The target is FliT, a flagellar protein from Methylophaga thiooxydans. Its site is a long, mostly helical surface where hydrophobic side chains lie among charged and polar ones.

Target sequence: MSDTDIINQTIQLTLQSIAFAEQAEWEQLQQNEAKRQAMITSLNNLDFDDSDASSMRHQITQLIDLNETLSALCVAERDKMAVEIKHINKGKKATSAYMK

The starting design is a 77-residue minibinder: KDDKKDDKKDKKKEKEKKRLKKLGKTMLEEADEMAKEIAKRLAKFGSTPDAKYAKKVFKIYKRPIKTNIILQMILLQ

The binder's second helix runs along the site, from target I88 past W26 to F48, while its first helix meets target R78, I85 and I88. Every structure and effect described here is computed, not measured. Each mutant is built on the template, meaning the best design so far, which is initially the starting design. Substitutions always refer to the binder.

After L42→Q/Q72→E, the predicted affinity is lower. Binder L42 rests against target I85, while Q72 only grazes target I64. A polar glutamine probably suits the isoleucine less well than leucine does, but the mutant has no reliable pose, and either substitution could be responsible.

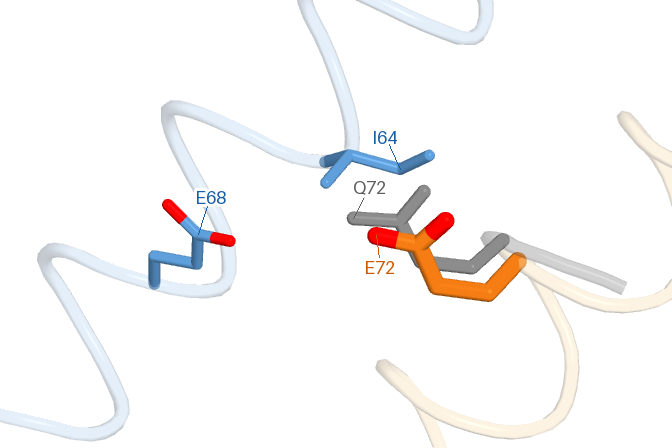
Q72→E near target I64 and E68, with the old side chain gray, the new one orange and target residues blue. Only one of the repeated predictions is pictured each time, with dashes for its possible hydrogen bonds; some don't hold up in repeat predictions, and the text doesn't count them.

Relative to the template, I65→N seems to strongly disfavor complex formation in the model. Binder I65 only brushes target S71, so its contacts don't explain the size of the drop. Asparagine is a poor helix former and may unsettle the binder itself.

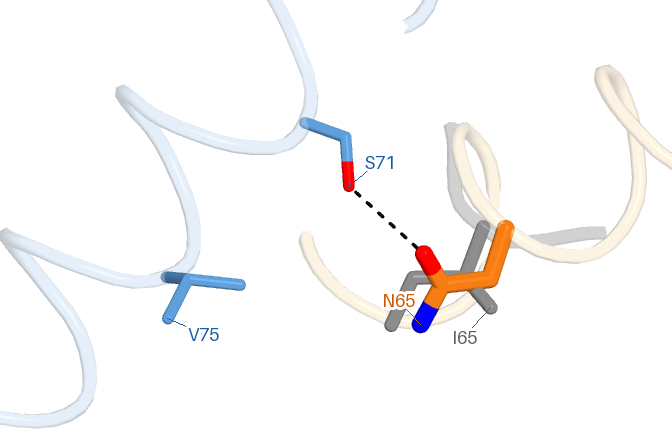
I65→N with target S71 and V75.

Predicted binding after Y53→W/Y61→E is reduced. Binder Y53 hydrogen-bonds to target W26 and E77 and leans on M81, while Y61 lies against target C74 and R78. Tryptophan lacks tyrosine's hydroxyl and glutamate lacks its ring, so both could cost something. The new contacts are too uncertain to read.

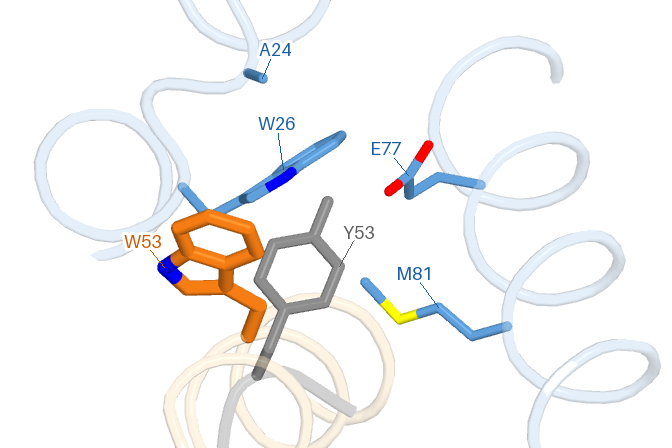
Y53→W with target W26, E77 and M81.

I'd call P64→Y/L76→M about neutral for predicted binding. Binder Y64 keeps proline's contacts with target N67, L70 and S71, adds a hydrogen bond to target E33 and reaches R36 and C74. Binder M76 skims target R57. Elsewhere, binder D50 leaves target I88, and Y61 trades target R78 for V75. Gains and losses may cancel, and the template stays.

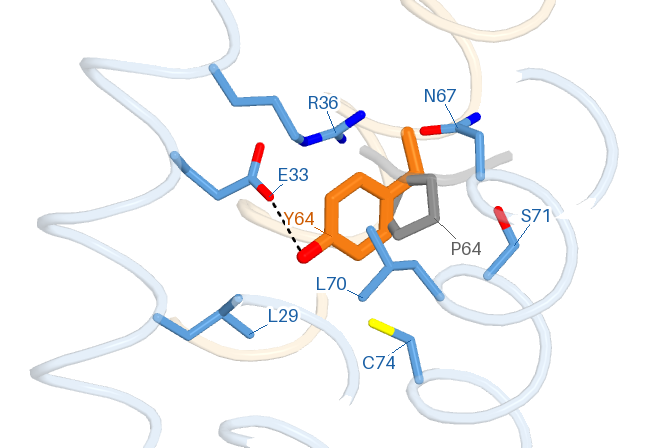
P64→Y with target E33, R36, N67, L70, S71 and C74.

With Y61→W/I74→K, the predicted affinity is compromised. Binder I74 nestles against target L43, N44 and F48, a largely hydrophobic patch that is unlikely to welcome lysine's charge. Tryptophan may also be too bulky beside target C74 and R78, but no dependable pose emerges to show this.

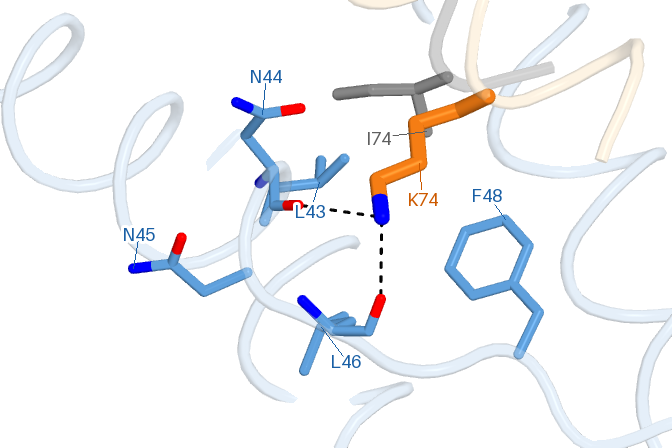
I74→K with target L43, N44 and F48.

The thing to know about P64→Y/I74→S is that it greatly weakens the predicted interaction. The model cannot place this mutant with confidence. Since Y64 is tolerated alongside M76, suspicion falls on the serine, which is probably too small and polar to cover target L43 and F48.

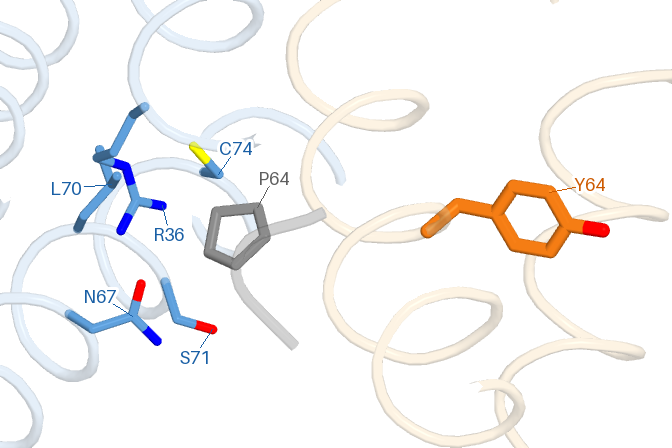
P64→Y laid onto the template's pose, with target R36, N67, L70, S71 and C74.

After L71→E, the computed affinity is much lower. Binder L71 fits against target L63, I64 and N67. Glutamate there would push a charge against hydrophobic side chains with nothing to neutralize it, a likely reason the model no longer settles on a pose.

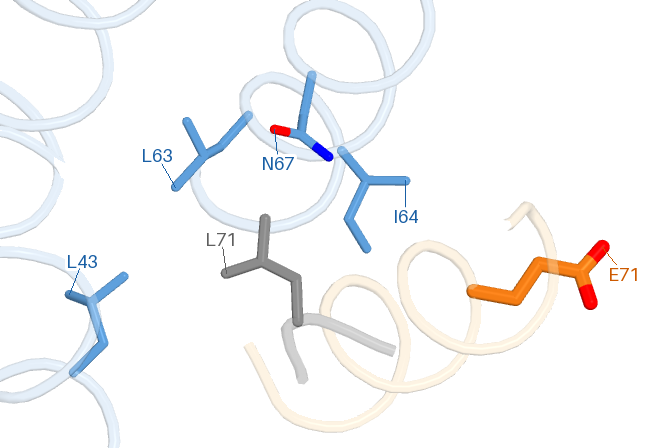
L71→E laid onto the template's pose, with target L43, L63, I64 and N67.

Compared with the template, L42→E/V57→A is predicted to disfavor complex formation. Glutamate replaces the leucine next to target I85, and alanine shortens a valine that touches target W26, E77 and R78. Both plausibly give up nonpolar contact, though the resulting arrangement is unclear.

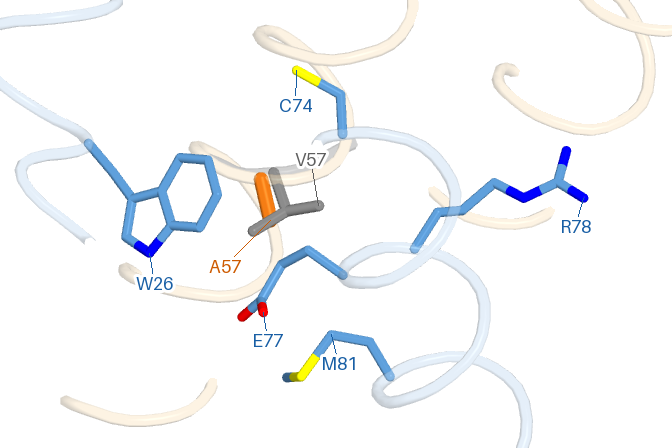
V57→A with target W26, C74, E77, R78 and M81.

Modelled binding after L42→M/A54→P is reduced. Methionine keeps the partner of target I85 hydrophobic. Binder A54 lightly touches target M81 and I85 from within a helix, where proline would break a backbone hydrogen bond. That makes proline my suspect, without a trustworthy pose or single substitution to confirm it.

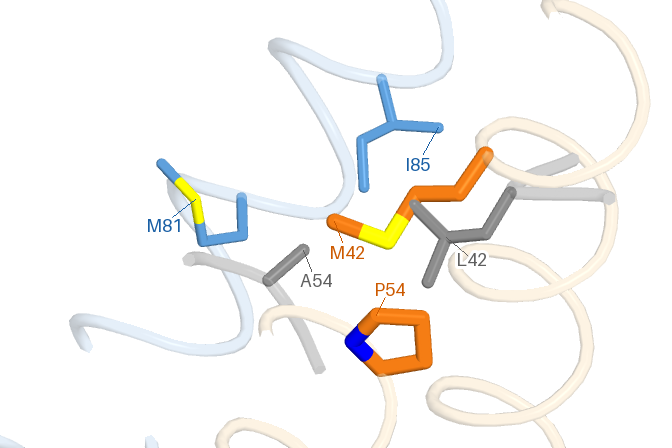
A54→P and L42→M laid onto the template's pose, with target M81 and I85.

I'd call F58→G a loser for predicted binding. The binder's phenylalanine spans target R78, M81 and I85. Glycine removes that cover with nothing to replace it and makes the helix more flexible, and either effect could explain why the complex becomes uncertain.

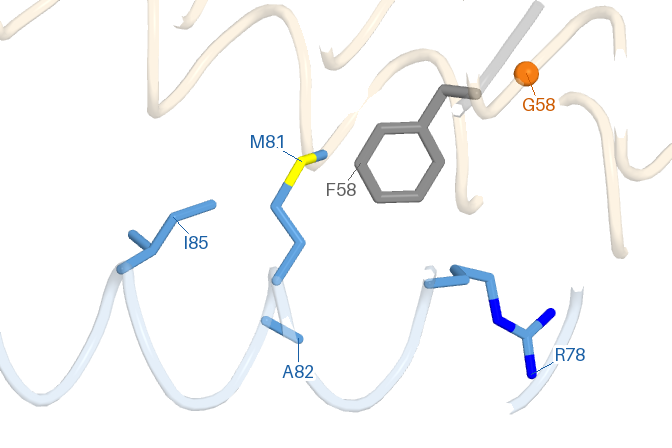
F58→G with target R78, M81, A82 and I85.

With A54→R/I65→K, the expected affinity is severely compromised, and no clear binding mode remains. Binder A54 sits at the edge of target M81 and I85, and I65 at the edge of target S71. Long, charged replacements may crowd these spots or disturb the binder's own packing. Position 65 has now lost its isoleucine twice, with a large drop each time.

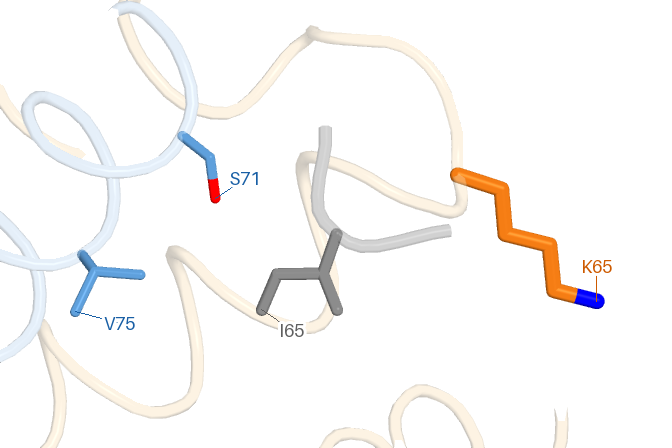
I65→K laid onto the template's pose, with target S71 and V75.

Y53→N/L71→I weakens the predicted interaction. Asparagine may be too short to reach target W26, E77 and M81 as tyrosine does. Isoleucine stays hydrophobic but branches closer to the backbone, which could spoil the fit against target L63 and I64. The modelled complex is too doubtful to separate the two.

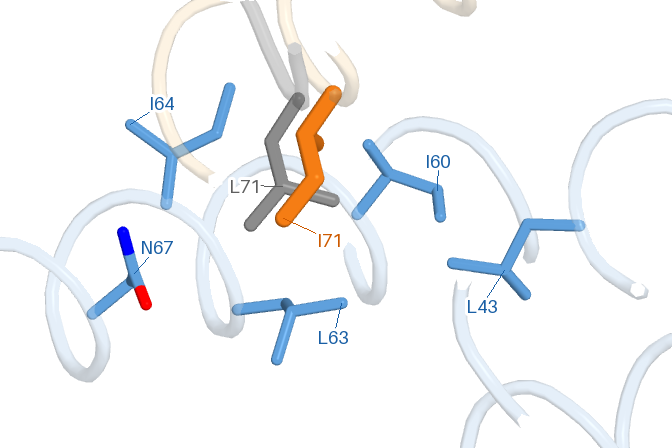
L71→I with target L43, I60, L63, I64 and N67.

After P64→A, the predicted affinity is higher. Alanine keeps the backbone hydrogen bond to target N67 and the contact with S71, but lets go of L70. Binder K56 now touches target W26 and Q30, and binder I60 reaches target C74, while D50 loses target I88. The tyrosine mutants also remove this proline without benefit, so the advantage may lie in being both small and helix-friendly. This mutant becomes the template.

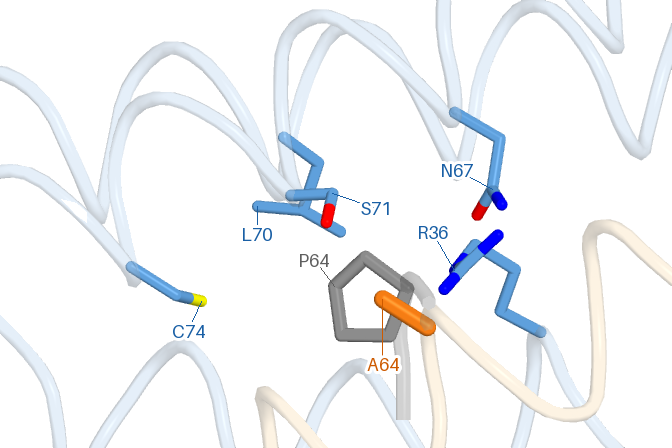
P64→A with target R36, N67, L70, S71 and C74.

Relative to the new template, F58→Y/L75→F seems to disfavor the modelled complex. Binder F58 by now touches only target R78, and tyrosine adds M81. Binder L75 lies against target R57, I60 and I64, with a backbone hydrogen bond to R57, whereas phenylalanine retains only I60. That loss may outweigh the gains, which include binder I74 reaching target I60.

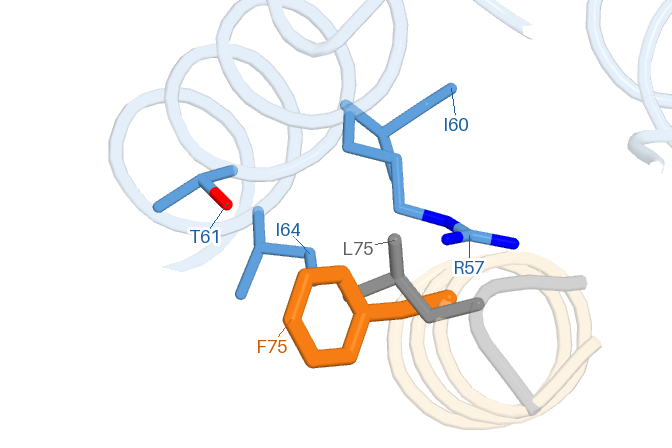
L75→F with target R57, I60, T61 and I64.

Predicted binding after D50→L/Y53→R is improved. Binder D50 has no stable partner in the template, but leucine settles against target M81 and E84. Arginine gives up tyrosine's hydrogen bonds, keeps contact with target W26 and M81, and forms salt bridges with target E77 and E84. Binder K56 slips off target W26. Removing an acid and adding a base should both suit this acidic stretch, so neither gets sole credit. Both are carried forward.

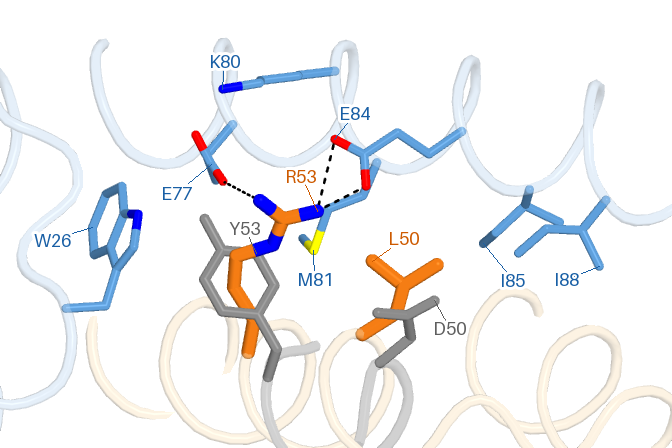
Y53→R and D50→L with target W26, E77, M81 and E84.

I'd call I38→M/F58→S a winner for predicted binding. Binder I38 touches only target I85, while the longer methionine also reaches M81 and A82. Serine gives up the ring's contact with target R78 and finds no lasting partner, and binder I60 shifts from target W26 to Q30. Glycine at 58 fares poorly in the starting design, but here methionine may cover surface that the ring once did. The pair is kept together.

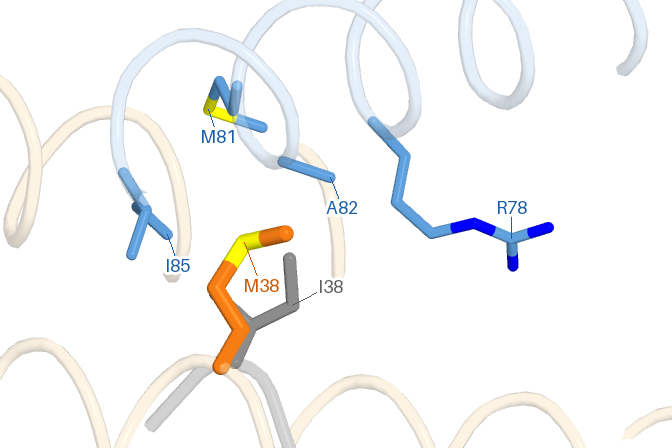
I38→M with target R78, M81, A82 and I85.

The best design overall carries I38→M/D50→L/Y53→R/F58→S/P64→A. It is predicted to bind far better than the starting design, with a confidently modelled interface.

Final sequence: KDDKKDDKKDKKKEKEKKRLKKLGKTMLEEADEMAKEMAKRLAKFGSTPLAKRAKKVSKIYKRAIKTNIILQMILLQ

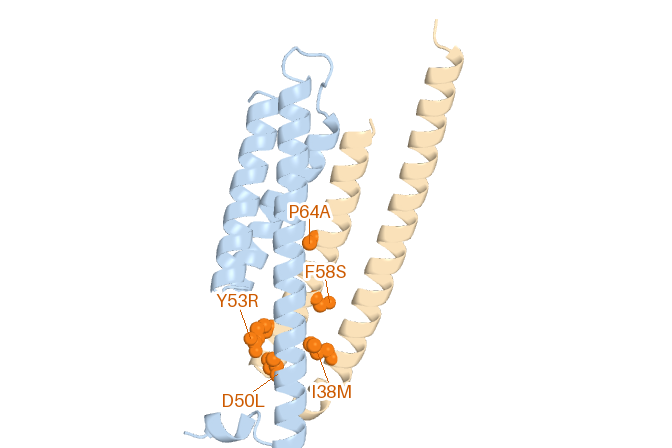
The final complex, with the target pale blue, the binder pale orange and side chains that differ from the start as orange spheres.

The predictions favor hydrophobic cover at both ends of this site. At one end, binder L71, I74 and L75 meet target L43, F48, I60, L63 and I64. At the other, binder M38, L42, F45 and L50 cover target M81, A82, I85 and I88. Beside them, a long, positive side chain at binder 53 can pair with target E77 and E84. In the middle, the favored design has nonpolar V57 and I60 and aromatic Y61 around target C74, a small alanine at 64, and polar T67 and N68 hydrogen-bonding to target Q37 and E68.

The clearest things to avoid are an acid at binder 71 and a polar replacement for I65, despite its slight contact. Evidence from paired substitutions also argues against polar residues at 42 and 74, proline or arginine at 54, and phenylalanine at 75. The ring at 58 appears dispensable in the later template, but that is seen only together with methionine at 38.